Design review of an antibody Fv against CutA

The target is the divalent-cation tolerance protein CutA from the TACK group: MLWVCKVGLKIIYTTIGRDDAREFARKLVDGGLAACVNIVDIHSVYRWEGSIYSEDESLLIIKVSEEVFNKTYKYILENHPYELPELLVISPDKVFEKYEDWVINSCTYE

The starting Fv is: VH: QVQLQQSGPGLVKPSGTLSLTCAVSGASLTDYDNLSWVRQSPGRGLEWIGGITLTGTTRYSPSLKSRVTMSVDQPKNQFSLHLTSVTAADTAVYYCARNHKETLYWGQGTLVTVSS VL: DIQLTQSPSSLSVSVGDRVTITCRASQAIDDDLAWYQQKPGKAPKLLLYAVDTLASGVPSRFSGSGSGTDFTLTISSLQPEDFATYYCQHNSYYVFFGGGTKVEIK

The two are predicted to dock like this:
């Protein structure tokens, strides 16, 4: 169909070890694969192979342009240190226009 | 029955401003509407000029962004296109279009000629 | 910036023929790909959207398929009213059209 107004960015949630979080975030931004990565300290509780685990890790909140998103998603899958990484993609309903422009202009992957 | 009726001059002088209006009848414009202008010429084919919504979001083709503005007049149920600093390369048939909940409506088309 | 390349640019066919038109994107795209039919002096008419979904009132002889960079429009048995130019179109942050494929009578 001719045109549907689409938001120009995606948000990716992934979790990672606290010792790896800053370098992984910096590689994403330096590579033009993200405009911004927020790093949040979290406590995770989950079941794995019949046991319940509780551990400290980091949540990465990754803001990336729609144009670059597929490359960023592939990069994370290929370079994430976990065997089964959490990788959630969120499409915002609305974004402040100036912030959207900044995200789009900050993602220059070639 | 929803209809899109275009109006505006079909002849524009070089360096002037192309101005077209699209009037919608048979339904009111709502937040579900995505409104567009498209043009077509023999040498360039179909070209999307830009889009606008009632919430004020505008999006313009990168090649035209510096010269184009679009607006909506919701009380009049109309939307408009302005293209400045026109040249012969802007000669085309101009269409307005309304996308409402996956139904696409077109205006009748307006041939705009840029000539002295 | 995404480019859509249609092939062939034109074809000469007979009523009853199976027609296949291709649209290739310069990079992988999502499923927001549409097909339009246009006859001289008329606005384009939406045939398919979301790759393979028929627009209201479009005959079932039209079908679409594809993903990634390669998409096709198929007319299973061409009818006299199907002689026209066909365009593919992708909607992302911006809108992109293919160059068109003219389907004409042999």
């Amino acid at each position: 169909m001719l045109w549907v107004c689409k938001v120009g960015l995606k948000i990716i949630y992934t979790t990672i070890g606290r010792d790896d979080a800053r370098e992984f975030a910096r590689k994403l931004v330096d590579g033009g694969l993200a405009a911004c990565v927020n790093i949040v300290d979290i406590h995770s509780v989950y079941r794995w192979e019949g046991s319940i685990y509780s551990e400290d890790e980091s949540l990465l909140i990754i803001k990336v342009s729609e144009e670059v998103f597929n490359k960023t998603y592939k990069y994370i899958l290929e370079n994430h240190p976990y065997e089964l990484p959490e990788l959630l993609v969120i499409s915002p309903d609305k974004v402040f226009e100036k912030y959207e422009d900044w995200v789009i202009n900050s993602c220059t992957y070639e | 029955q929803v209809q899109l009726q275009q109006s505006g001059p079909g002849l524009v002088k070089p360096s002037g401003t192309l101005s077209l209006t699209c009037a919608v009848s048979g339904a009111s414009l709502t937040d579900y509407d995505n409104l567009s202008w498209v043009r077509q010429s023999p040498g360039r084919g179909l070209e999307w000029i830009g889009g606008i919504t009632l919430t004020g979001t505008t999006r313009y083709s990168p090649s035209l962004k510096s010269r184009v503005t679009m607006s909506v007049d919701q009380p009049k149920n109309q939307f408009s296109l302005h293209l400045t600093s026109v040249t012969a390369a802007d000669t085309a048939v101009y269409y307005c279009a309304r996308n409402h909940k996956e139904t696409l409506y077109w205006g009748q088309g307006t041939l705009v000629t840029v000539s002295s | 910036d995404i480019q859509l390349t249609q092939s062939p640019s034109s074809l000469s066919v007979s009523v009853g023929d199976r027609v296949t038109i291709t649209c290739r994107a310069s990079q992988a795209i999502d499923d927001d790909l549409a097909w339009y039919q246009q006859k001289p002096g008329k606005a384009p008419k939406l045939l398919l959207y979301a790759v393979d979904t028929l627009a209201s009132g479009v005959p079932s002889r039209f079908s679409g398929s594809g993903s990634g960079t390669d998409f096709t429009l198929t007319i299973s048995s061409l009818q006299p009213e199907d002689f026209a130019t066909y365009y593919c179109q992708h909607n992302s942050y911006y809108v992109f059209f293919g160059g068109g494929t003219k389907v004409e009578i042999k």

The site centres on the target's N-terminal tail, Met1 to Gly8, with helical residues such as Glu67, Glu100 and Ile104 alongside. In the starting design the tail lies between the antibody chains. Target Leu2 sits among heavy Val38, Leu104 and Trp106 and light Phe97, while target Lys6 forms salt bridges with light Asp30 and Asp32.

Every structure and binding outcome here is a computational prediction, not a measurement. Residues are numbered sequentially along each chain, not by an antibody scheme. Each mutant is built on the best design so far, called the baseline, and compared with it.

Following heavy Thr57Phe + light Ala28Tyr + light Asp30Asn + light Tyr93Phe, predicted binding is enhanced. Light Tyr28 reaches target Glu67, Val68, Lys71 and Tyr109, where alanine had no lasting contact, and heavy Phe57 covers target Trp3 as well as Cys5. Light Asn30 trades the salt bridge to target Lys6 for a backbone hydrogen bond with target Glu67, while light Phe93 keeps tyrosine's partners. Added aromatic surface may help, though no edit is isolated. All four enter the baseline.

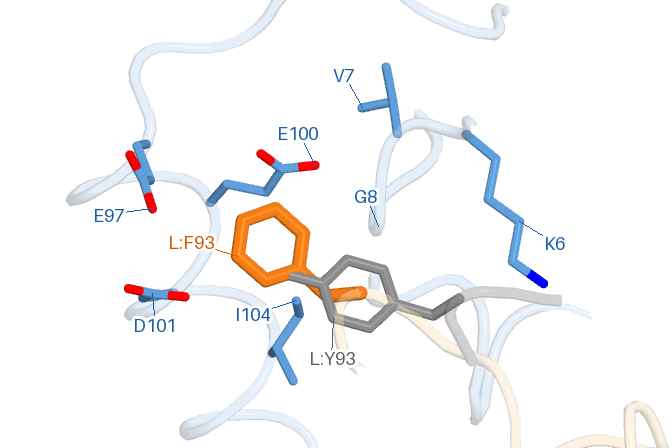
Light Tyr93Phe near target Gly8, Glu100 and Ile104, with the old side chain gray, the new one orange and target residues blue. These views use one predicted model apiece and draw its polar contacts as dashes; the text counts only contacts that most of the models share.

With heavy Leu35Ile + heavy Phe57Pro + light Tyr49Met + light Phe93Leu, the Fv is predicted to bind far more loosely. No reliable complex emerges, so only the old contacts offer clues. The edits remove rings lying against target Met1, Trp3 and Ile104, and proline may also distort heavy CDR2. The baseline stands.

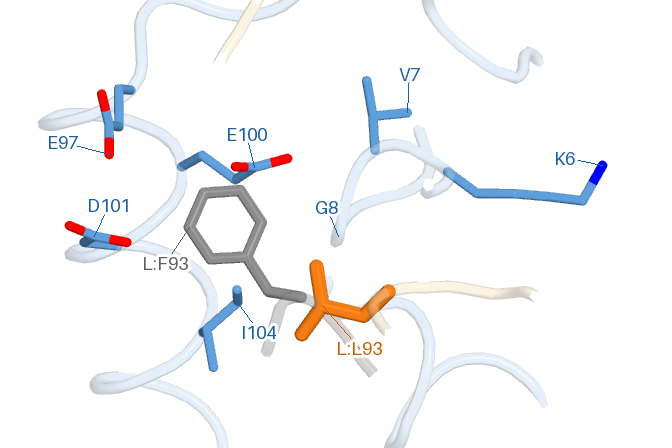
Light Phe93Leu beside target Gly8, Glu100 and Ile104.

Predicted affinity for heavy Thr53Ala + heavy Phe57Leu + light Asn30Gln + light Tyr49Ser goes down. Its placement is uncertain, but the smaller heavy side chains would cover less of target Trp3 and Cys5, and light Ser49 offers target Met1 little surface. These edits are dropped.

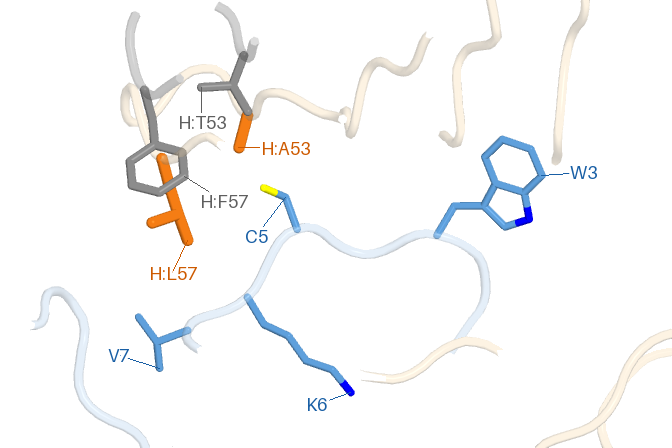
Heavy Phe57Leu and Thr53Ala near target Trp3 and Cys5.

With light Tyr94Met, computed affinity increases relative to the baseline. Tyrosine's hydrogen bond to target Asp101 disappears and methionine finds no consistent partner, so local contacts do not explain the gain. The complex shifts: heavy Phe57 gains target Lys6 and Val7, and heavy Ser36 moves from target Leu2 to Trp3. The edit is carried forward.

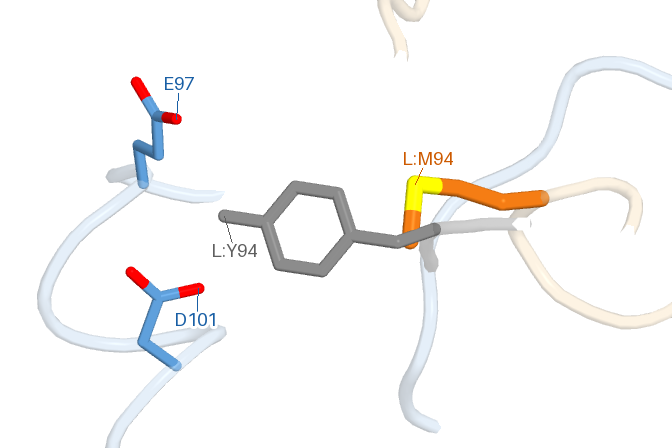
Light Tyr94Met with target Glu97 and Asp101.

The heavy Asn99Val + light Ser92Asn + light Met94Tyr mutant is expected to bind far less avidly than the baseline. It alters a neighbour of target Leu2, replaces the serine bonded to target Glu67 and undoes the previous edit. Without a dependable structure the cause stays open, and the baseline is unchanged.

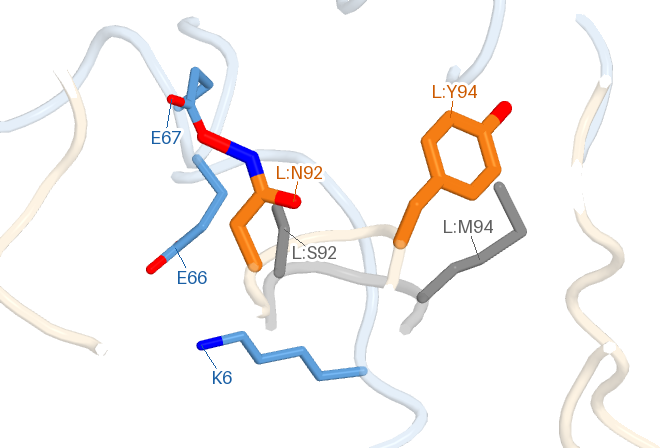
Light Ser92Asn and Met94Tyr with target Lys6, Glu66 and Glu67.

Following heavy Phe57Val + heavy Ala97Gly + light Tyr28Phe, predicted binding is greatly reduced. No clear binding mode remains. Each edit trims a contacting side chain: heavy 57 along target Cys5 to Val7, heavy 97 against target Trp3, and light 28 beside target Lys71. The losses may add up, and none of the edits is kept.

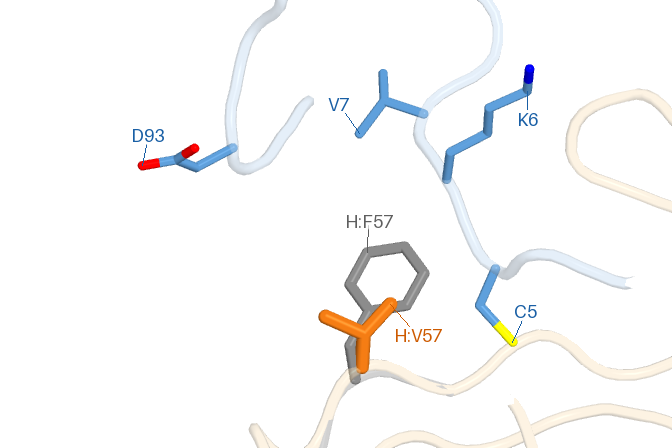
Heavy Phe57Val laid onto the baseline pose near target Cys5, Lys6 and Val7.

Once heavy Asn99Thr + light Asp32Asn + light Ser92Trp is introduced, the Fv is modelled to bind much more loosely. The new contacts are unknown. Tryptophan may be too bulky where serine bonded to target Glu67, but neighbours of target Met1 and Leu2 change too. The mutant is set aside.

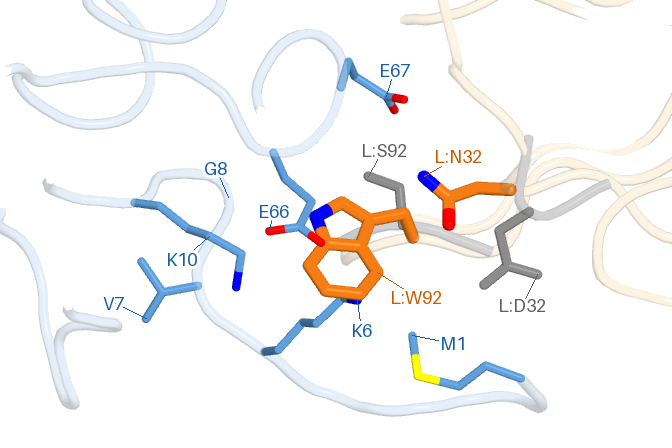
Light Ser92Trp and Asp32Asn overlaid on the baseline pose with target Met1, Glu66 and Glu67.

Predicted affinity for heavy Thr53Gln + heavy Thr55Asp + heavy Asn99Val goes up sharply. Where the threonines made little or no contact, heavy Gln53 hydrogen-bonds to target Lys6 and heavy Asp55 forms a salt bridge with it. Heavy Val99 meets target Met1 as well as Leu2, and a shift of the complex returns heavy Val38 to that leucine. Polar partners for a lysine and a nonpolar wall for a leucine are both plausible gains, though their shares cannot be separated. This becomes the baseline.

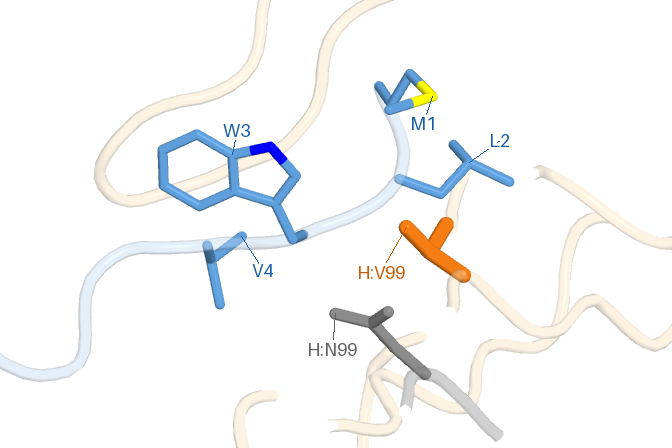
Heavy Asn99Val beside target Met1 through Val4.

With heavy Asn34Ser, computed affinity falls far below the baseline. Serine keeps asparagine's contact with target Trp3 and adds packing and a hydrogen bond to the backbone of target Val4. However, heavy Trp48 and Arg59 lose that valine, and light Asp32 loses target Trp3. These losses may outweigh the local gain. The mutant is not retained.

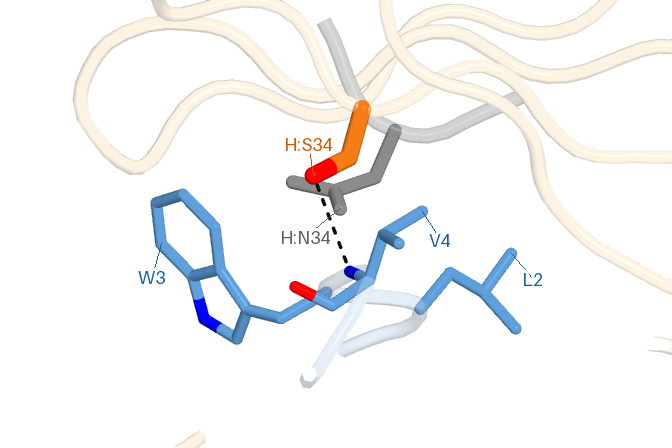
Heavy Asn34Ser next to target Leu2, Trp3 and Val4.

The heavy Phe57Trp + heavy Glu102Arg + light Val95Leu mutant is expected to bind much less avidly. It cannot be placed with confidence. All three side chains grow near the tail, and the one beside target Met1 reverses charge, so crowding or repulsion of the target's amino terminus is possible. The baseline holds.

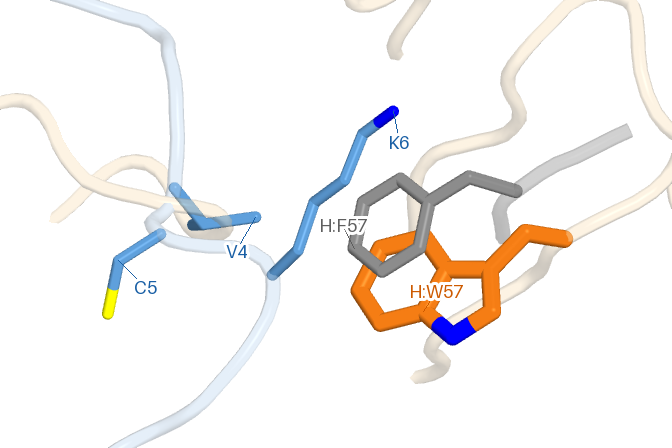
Heavy Phe57Trp laid onto the baseline pose with target Val4, Cys5 and Lys6.

Following heavy Asn34Ser + light Ser92Asn + light Met94Tyr, predicted binding is enhanced. Light Asn92 keeps the main-chain hydrogen bond with target Cys5 and rests against target Glu66 and Glu67, replacing serine's bond to the latter. Heavy Ser34 stays against target Trp3, and light Tyr94 only grazes target Val4 and Asp101. These modest changes do not clearly explain the gain. Each edit appeared earlier in a losing mutant, heavy Asn34Ser alone on this same baseline, so context appears to matter. All three are carried forward.

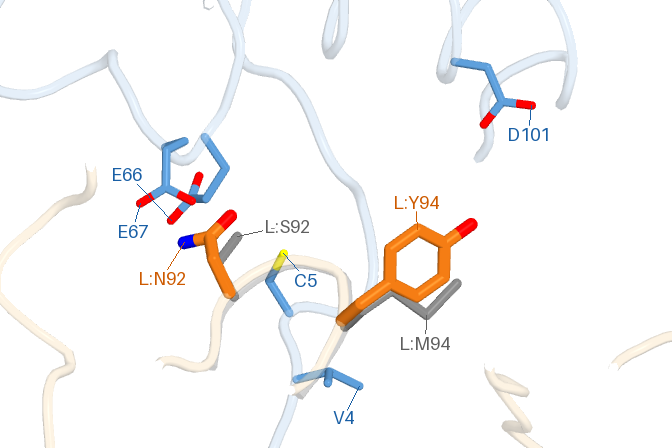
Light Ser92Asn and Met94Tyr with target Cys5, Glu66, Glu67 and Asp101.

With heavy Ser34Gly + heavy Ser36Asn + light Gln89Thr, the Fv is predicted to bind far more loosely. No trustworthy arrangement is found. In the baseline, which stays, heavy Ser36 and light Gln89 hydrogen-bond to the backbone of target Leu2 and Met1 respectively. Changing their reach could break both bonds.

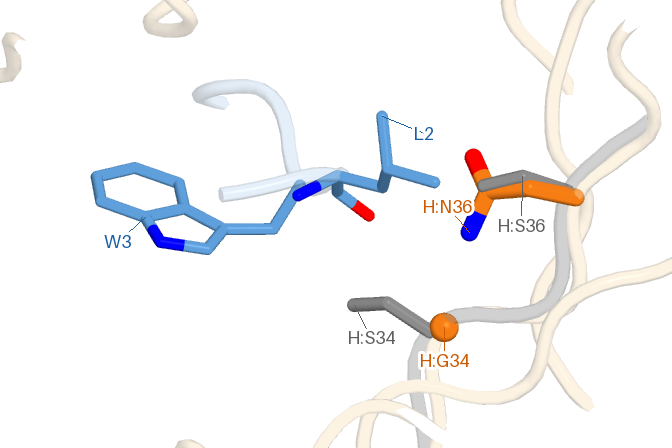
Heavy Ser36Asn and Ser34Gly overlaid on the baseline pose beside target Leu2 and Trp3.

Predicted affinity for heavy Leu29Ile + heavy Gln53Tyr + light Tyr28Ala + light Asn30Asp drops steeply. The complex is unresolved, but the edits replace a hydrogen-bond partner of target Lys6, strip the ring from target Val68 and Lys71, and put a negative charge by target Glu67. Any of these could hurt, and the mutant is discarded.

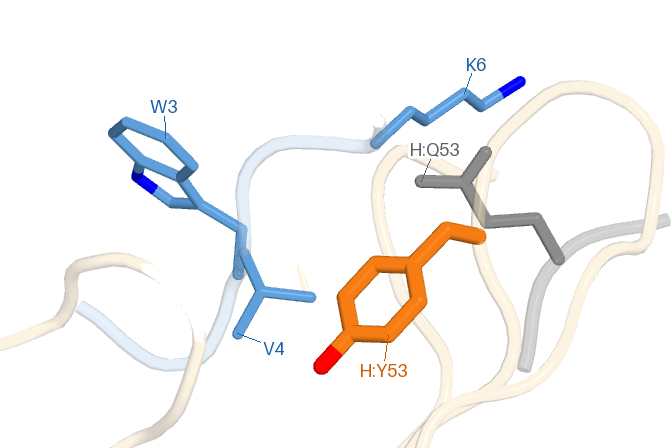
Heavy Gln53Tyr laid onto the baseline pose near target Trp3, Val4 and Lys6.

With heavy Ser36Pro + light Tyr28His + light Tyr94Ser, computed affinity decreases greatly. There is no firm structure to inspect. Proline cannot donate serine's hydrogen bond to target Leu2 and may disturb its own strand, while histidine offers target Val68 less nonpolar surface. Nothing is carried forward.

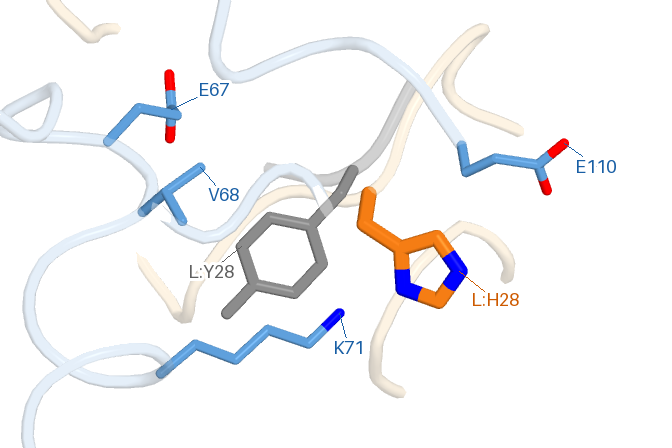
Light Tyr28His overlaid on the baseline pose with target Glu67, Val68 and Lys71.

The heavy Ser34Leu + light Ile29Val + light Asn92Gln mutant is expected to bind far less avidly than the baseline. Its geometry is uncertain. Leucine may crowd target Trp3, and both light edits change the length of side chains fitted against target Glu67. The baseline remains.

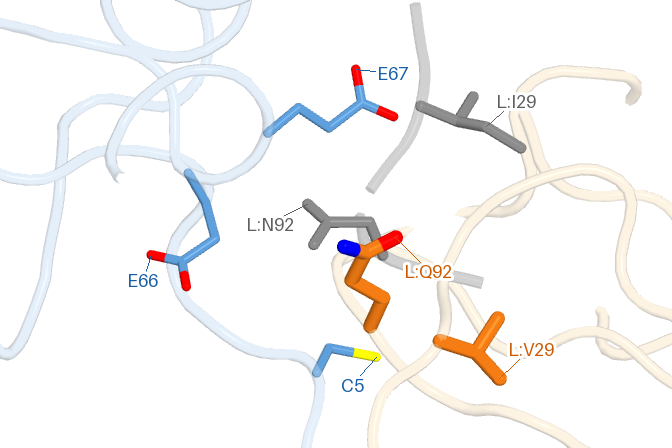
Light Asn92Gln and Ile29Val beside target Cys5, Glu66 and Glu67.

Following light Asn30Ile, predicted binding is strongly reduced. The backbone hydrogen bond with target Glu67 gives way to packing against target Phe69 and Tyr73. Light Tyr28 leaves target Val68 for Asn70 and Lys74, and heavy Lys65 loses its salt bridge to target Glu97. The hydrophobic side chain seems to draw the loop into a less favorable position, and it is not kept.

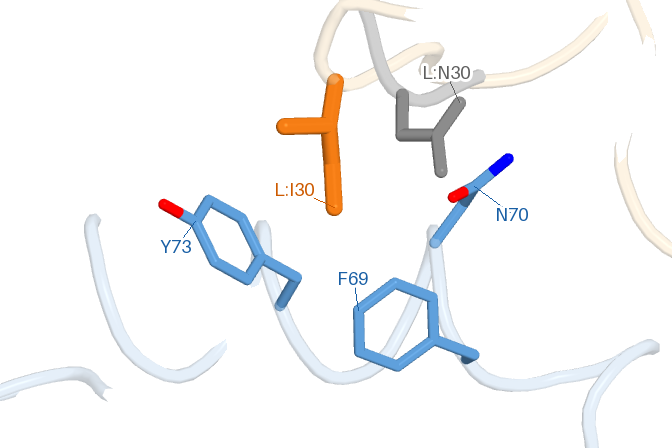
Light Asn30Ile near target Phe69, Asn70 and Tyr73, with the old binder laid onto the new pose.

Once heavy Ser36Arg is introduced, the Fv is modelled to bind much more loosely. No convincing complex forms. Serine bonds to the backbone of target Leu2 between the antibody chains, where a long, charged arginine probably has no room. Serine stays.

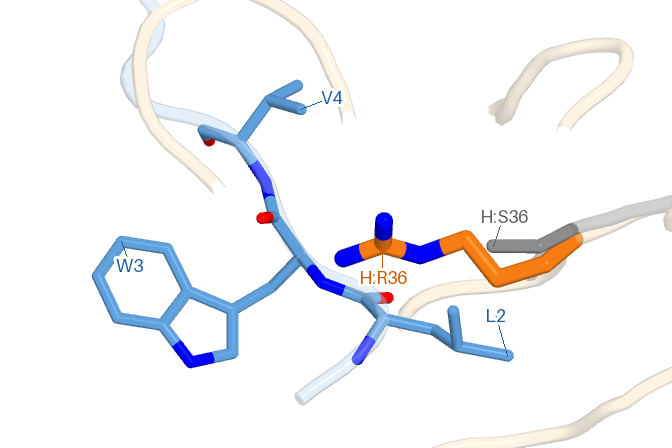
Heavy Ser36Arg laid onto the baseline pose with target Leu2, Trp3 and Val4.

Predicted affinity for heavy Gln53Leu + heavy Phe57Ile + light Asn30Asp + light Phe93Tyr goes far down. The new contacts cannot be read. Leucine cannot replace glutamine's hydrogen bond to target Lys6, isoleucine lacks the ring lying across target Val4 and Lys6, and aspartate may repel target Glu67. The baseline is retained.

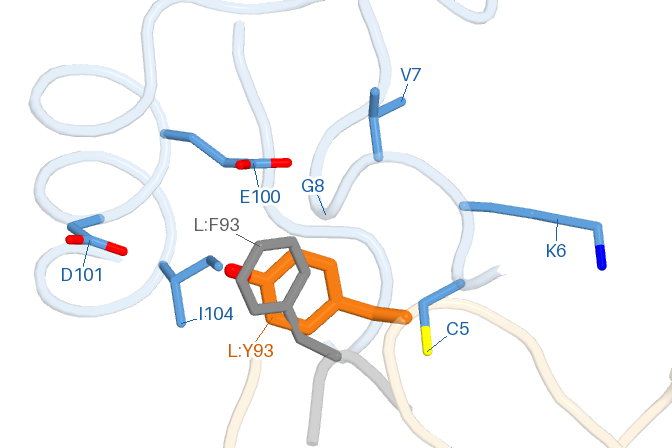
Light Phe93Tyr among target Cys5, Val7, Gly8, Glu100 and Ile104.

The best design carries heavy Asn34Ser + Thr53Gln + Thr55Asp + Thr57Phe + Asn99Val and light Ala28Tyr + Asp30Asn + Ser92Asn + Tyr93Phe. It is predicted to bind far better than the start, and its interface is modelled with confidence.

Its sequence is: VH: QVQLQQSGPGLVKPSGTLSLTCAVSGASLTDYDSLSWVRQSPGRGLEWIGGIQLDGFTRYSPSLKSRVTMSVDQPKNQFSLHLTSVTAADTAVYYCARVHKETLYWGQGTLVTVSS VL: DIQLTQSPSSLSVSVGDRVTITCRASQYINDDLAWYQQKPGKAPKLLLYAVDTLASGVPSRFSGSGSGTDFTLTISSLQPEDFATYYCQHNNFYVFFGGGTKVEIK

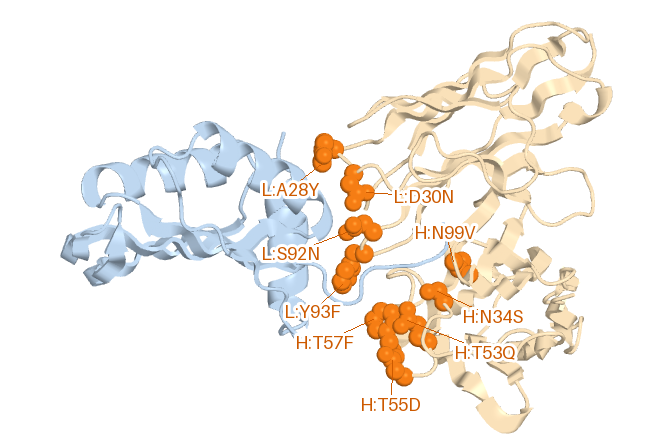
The whole final complex, with the target pale blue, the binder pale orange and side chains that differ from the start as orange spheres.

The predictions favor a binder that holds the target's tail between its chains. Target Leu2 takes a nonpolar pocket of heavy Val38, Val99, Leu104 and Trp106 with light Phe97. The tail's backbone takes hydrogen bonds from a small serine at heavy 36, heavy Arg59, and light Gln89, Asn91 and Asn92. Target Lys6 is matched by an amide at heavy 53, an acid at heavy 55 and phenylalanine at heavy 57. Along the helices, the favored set is light Tyr28 against target Val68 and Lys71, neutral, polar light Asn30 by target Glu67, and light Phe93 between the tail and target Ile104.

The clearest things to avoid are arginine at heavy 36 and isoleucine at light 30, each predicted to be very costly alone. Replacing the contacting aromatics also fares poorly at heavy 57 and light 28 and 93, though only combined edits support that. The preferred residues at heavy 34 and light 92 and 94 appear to depend on context, so the predictions favor keeping their serine, asparagine and tyrosine together.